User: The target is the SiaC family regulatory phosphoprotein domain-containing protein from a Bacteroidota bacterium.

Target sequence: MNVLKIDSTDDSPSIYLDAENLVFKIHGVSIPENANATFLPVIEWIDNYCNDIDTLKCEFFFQYLSSSTHTVLFHLLQKLEDLYKKGKNYSILWCYEKPDEDMLKTGINFSGILDIPFEFEPKD

Starting nanobody binder, numbered sequentially: QVQLVESGGGLVQPGGSLRLSCAASGFSINTNAMSWVRQAPGEGFEWVSSINRDGITRDGDSAKGRFTTSRDDAKNTLYLQMSNLQPEDTGVYYCATFYIDDGGDPDLSWGQGTQVTVSS

Expert: All the structures and binding effects discussed here are computed predictions, not measurements.

User: Are the binder replacements N32Y, S50F, T97I and L108D together predicted to hurt the interaction? L108 rests against target K105, while the others only graze the target.

Expert: Yes, they likely hurt it, so the starting design remains the baseline. The variant cannot be placed reliably on the target, and no single replacement can be blamed.

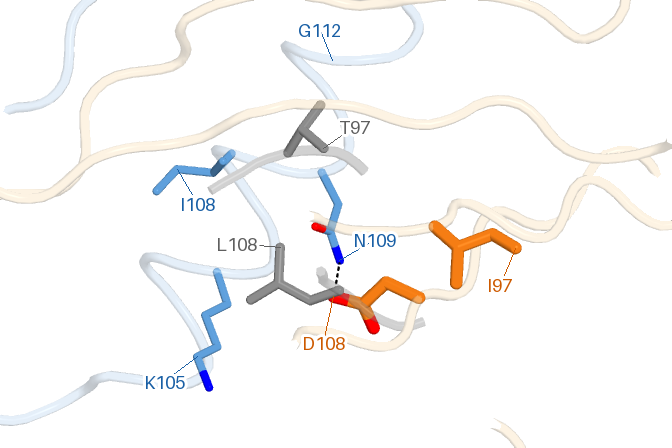
L108D and T97I near target K105, I108 and N109, with old side chains gray, new ones orange and target residues blue. These views use one predicted model apiece and draw its polar contacts as dashes; the discussion ignores those that don't recur across predictions.

User: Is S35I likely to make the binder stickier? S35, in CDR1, brushes target I108 and F120.

Expert: No, likely less sticky. The binding arrangement becomes uncertain, perhaps because branched isoleucine needs more room than serine.

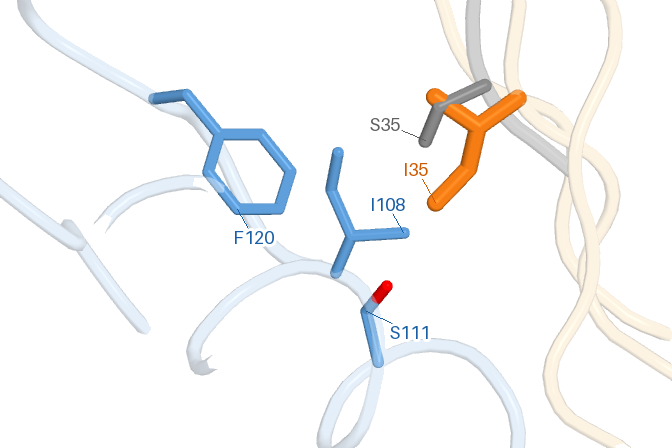
S35I near target I108, S111 and F120.

User: Does F98G improve predicted affinity? F98, in CDR3, lies against target N109, G112 and I113.

Expert: Yes, predicted affinity improves greatly, making this the baseline. G98 only skims that helix, and binder P106 now meets target F110 and I113, although V37, W47 and A96 each lose an interaction. Removing the ring probably lets CDR3 settle closer.

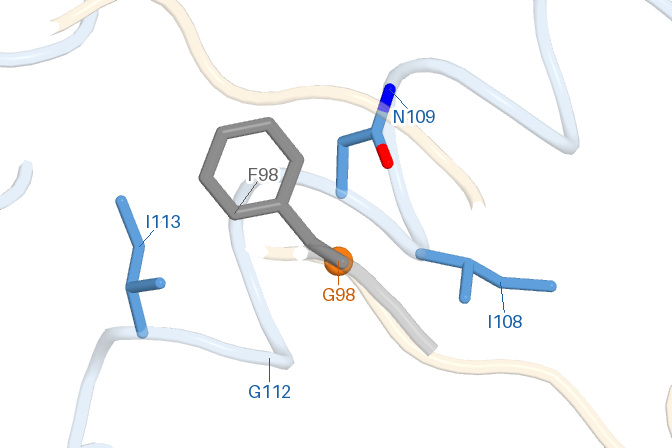
F98G beside target I108, N109, G112 and I113.

User: Should I expect G98N with I100M to boost binding? G98 skims the target helix, and I100 sits against target I113.

Expert: No, expect a large decline. No dependable complex emerges. Asparagine may refill the space glycine freed, but methionine could also contribute.

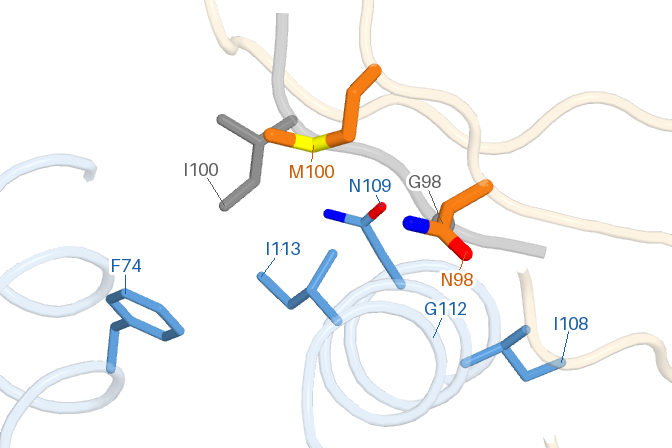
G98N and I100M near target F74, I108, N109, G112 and I113.

User: Quick question: do S35F and G98K improve modelled binding? Both original residues lightly touch target I108.

Expert: No, modelled binding is far worse, with no trustworthy placement. Both add bulk beside the same helix, so crowding is plausible.

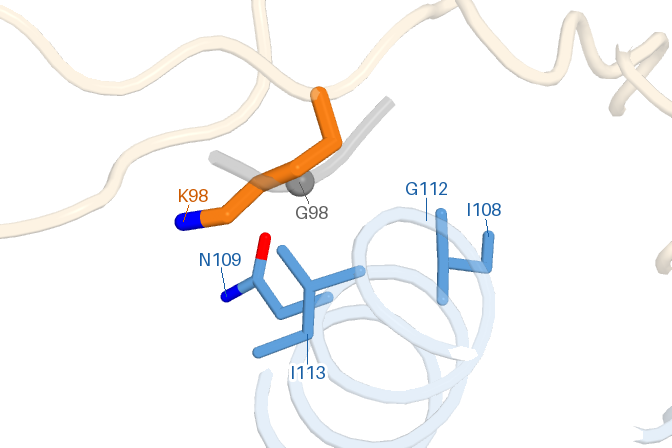
G98K beside target I108, N109, G112 and I113.

User: Is the R58H, G98A variant predicted to be stronger or weaker than the baseline? R58, in CDR2, contacts target P117 and forms a salt bridge with E119, while G98 skims the helix.

Expert: Much weaker, by prediction. H58 keeps only P117, A98 presses on target N109 and G112, and binder P106 leaves target F110. Even a methyl group may be too much at 98, though this pair does not isolate it.

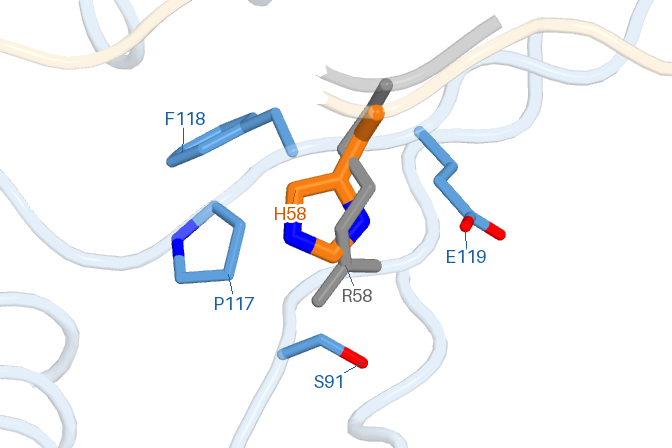
R58H near target S91, P117, F118 and E119.

User: Are A33I, R53S, R58H and I100L likely to hurt the interaction? A33 shares a backbone hydrogen bond with target G112. R53 bonds to target I113's backbone and pairs with D115, R58 pairs with target E119, and I100 contacts target I113.

Expert: Yes, they likely hurt it badly. I33 touches target S111 and D115 but loses the backbone bond, S53 hardly reaches D115, and H58 loses E119. L100 retains I113. Giving up so much polar pairing without compensation may explain the drop.

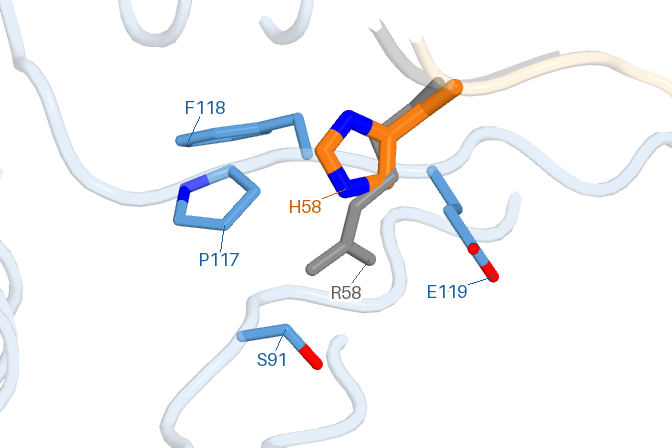
R58H alongside target S91, P117, F118 and E119.

User: Is G98Y likely to make it stickier? The glycine makes only glancing contact with target I108, N109, G112 and I113.

Expert: No, likely far less sticky. Y98 leans on target N109 and I113, while binder I100 and P106 both lose I113. The ring seems to prop the rest of CDR3 away.

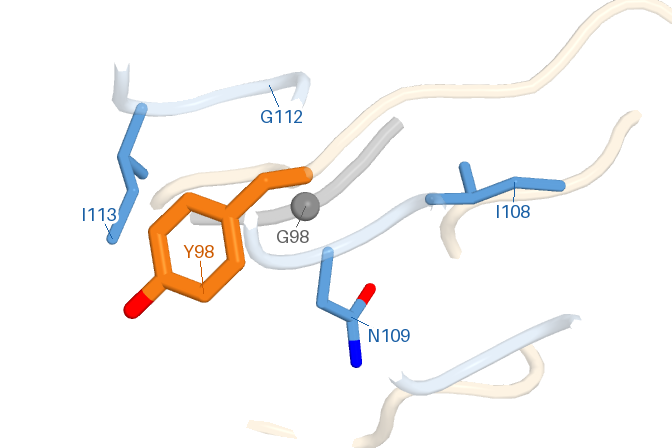
G98Y beside target I108, N109, G112 and I113.

User: Do N52W and R53Y improve predicted affinity? In CDR2, N52 hydrogen-bonds to target D115's backbone, while R53 pairs with its charge and bonds to I113's backbone.

Expert: No, predicted affinity drops. W52 spreads over target D115 through F118 and bonds to the backbone of L114 and I116, but Y53 merely rests on D115. The extra surface may not repay the lost polar interactions at 53.

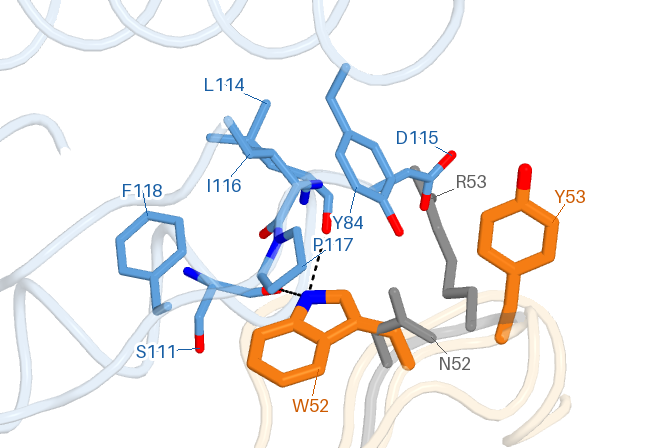
N52W and R53Y near target Y84 and the stretch from L114 to F118.

User: Should I expect N32T, G98I, Y99F and I100V to boost binding? N32 contacts target G112, G98 and Y99 graze target I113, and I100 rests on it.

Expert: No, expect a steep decline. The model finds no convincing arrangement. Isoleucine at 98 fits the crowding pattern, but the other replacements leave the cause open.

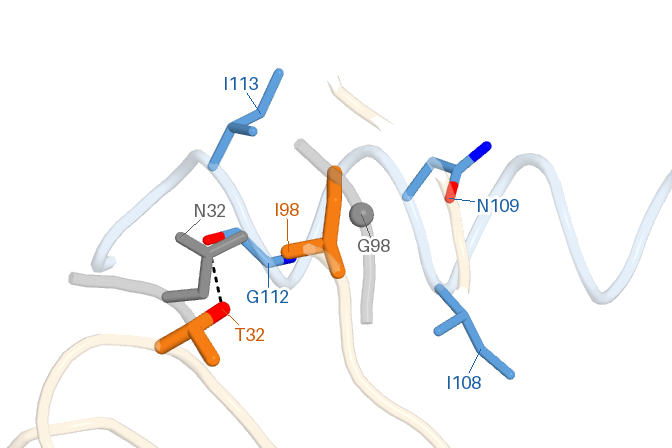
G98I and N32T near target I108, N109, G112 and I113.

User: Do R58H and D107E improve modelled binding? R58 touches target P117 and forms the E119 salt bridge, while D107, in CDR3, brushes target N109.

Expert: Yes, modelled binding goes up, and this becomes the baseline. H58 touches both P117 and E119 without the salt bridge, and E107 still only brushes N109. In the binder's framework, F45 gains target L104 and W47 bonds to target Y96, while A33 and N52 lose hydrogen bonds. These contacts do not clearly explain the gain, but the salt bridge appears dispensable.

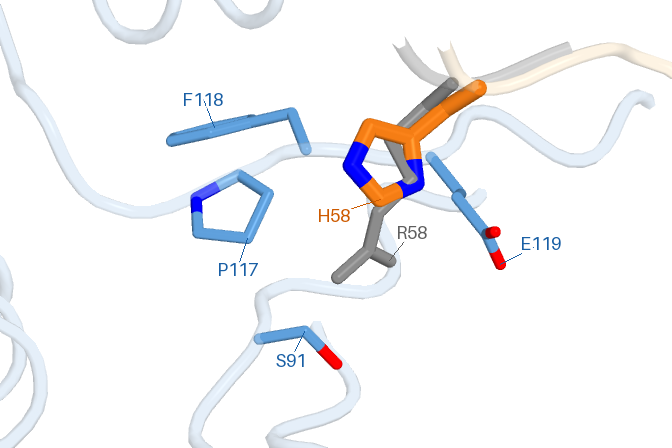
R58H with target S91, P117, F118 and E119.

User: Is the N32S, T97S, Y99S, L108W variant predicted to be stronger or weaker? N32 now bonds to target G112's backbone, T97 and Y99 graze the helix, and L108 lies across target K105, I108 and N109.

Expert: Much weaker, by prediction. S32 loses the bond, S97 has no lasting contact, S99 just grazes target I113, and W108 keeps only N109. Leucine may follow the helix better than a rigid ring, though the serines could matter too.

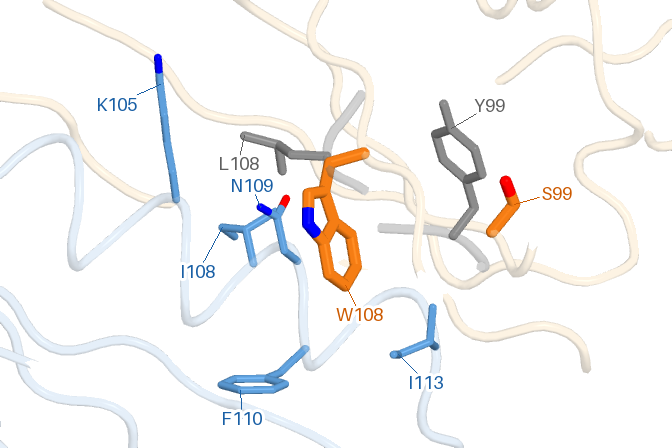
L108W and Y99S near target K105, I108, N109, F110 and I113.

User: Are N30S, N32F, A33T and R53T likely to hurt the interaction? N30 has no steady contact, N32 bonds to target G112, and A33 grazes target S111 and G112. R53 bonds to target I113's backbone and pairs with D115.

Expert: No, they are predicted to help, and all four join the baseline. S30 still makes no lasting contact, while F32 rests on target I113. T33 fits against target S111 and G112, bonding to the backbone of G112 and L114, and T53 hydrogen-bonds to target D115. Compact threonines offering hydroxyl groups plausibly suit this polar edge, but the credit is shared.

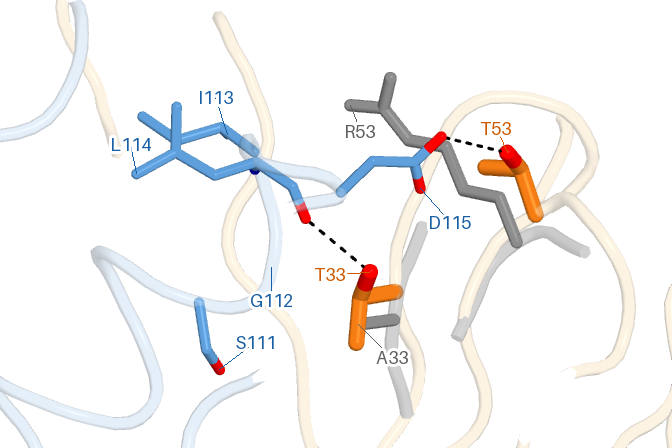
A33T and R53T along target S111, G112, I113, L114 and D115.

User: Are N52R and E107D likely to make it stickier? N52 lightly touches target Y84 and D115, and E107 brushes target N109.

Expert: No, likely less sticky. R52 bonds to target Y84 and contacts P117, while D107 loses steady contact. Binder T33 and T53 each lose a hydrogen bond, suggesting that the long arginine may disturb their fit.

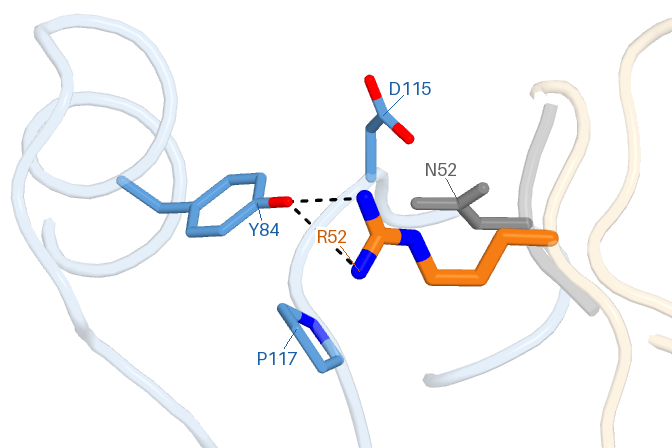
N52R near target Y84, D115 and P117.

User: Do F32W and E107S improve predicted affinity? F32 rests on target I113, and E107 has only its light touch on target N109.

Expert: No, predicted affinity drops. W32 covers target G112 and I113, S107 bonds to N109 through backbone, and binder W110 replaces V37 against target I108. The contacts offer no clear reason for the decline.

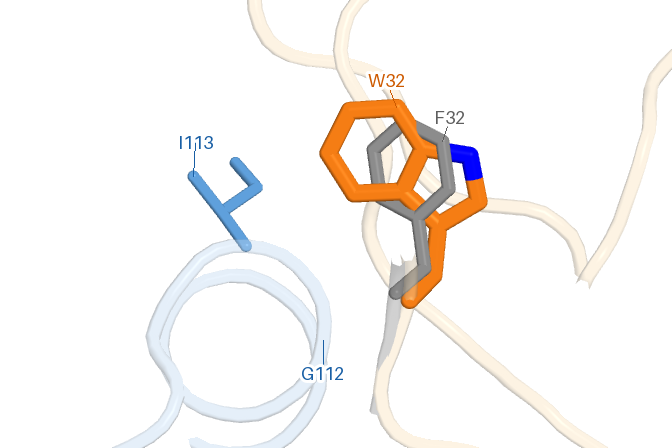
F32W beside target G112 and I113.

User: Should I expect G98D to boost binding? The glycine still skims target I108, N109, G112 and I113.

Expert: No, expect a large decline, with no reliable bound structure. Aspartate probably crowds the helix and buries a charge without a partner.

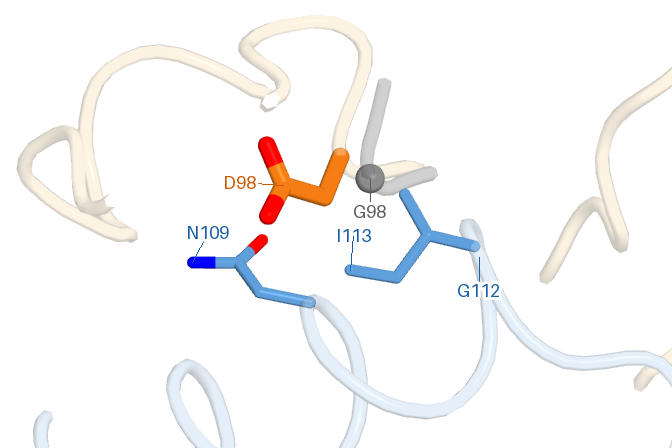
G98D beside target N109, G112 and I113.

User: Which design is best overall, and what does this target want?

Expert: The best carries N30S, N32F, A33T, R53T, R58H, F98G and D107E. It is predicted to bind far better than the start, with a confidently modelled interface.

Its sequence is: QVQLVESGGGLVQPGGSLRLSCAASGFSISTFTMSWVRQAPGEGFEWVSSINTDGITHDGDSAKGRFTTSRDDAKNTLYLQMSNLQPEDTGVYYCATGYIDDGGDPELSWGQGTQVTVSS

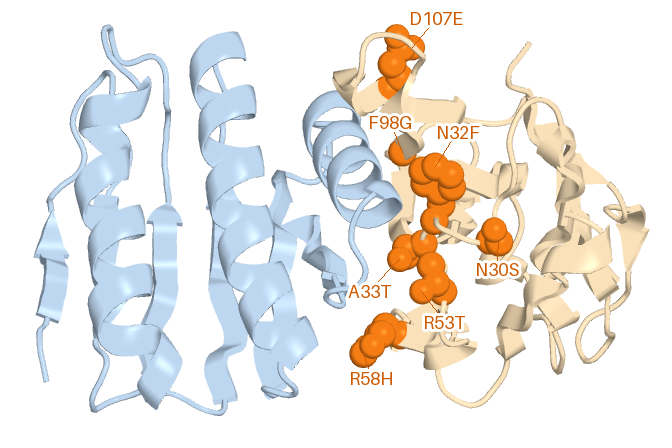
The whole final complex, with the target pale blue, the binder pale orange and side chains that differ from the start as orange spheres.

The predictions most clearly favor glycine at binder position 98, facing the target helix from I108 to I113. Every variant with a side chain there fares much worse. Around it, they favor hydrophobic cover: binder F32, I100 and P106 on target I113, and V37 and L108 on target I108, with small S35 alongside. Binder F45, L108 and W110 flank target K105.

Along target G112 to D115, the favored design uses compact hydrogen-bonding residues, T33 and T53. Binder W47 lies on target E119 and F120, and H58 on P117, with neither original arginine salt bridge needed.

The predictions argue against bulk at binder position 35 and, less firmly because other replacements came along, against large residues at 52, tryptophan at 32, and replacing L108. Overall, they favor a close fit to the helix and its adjoining loop over bigger side chains that simply touch more.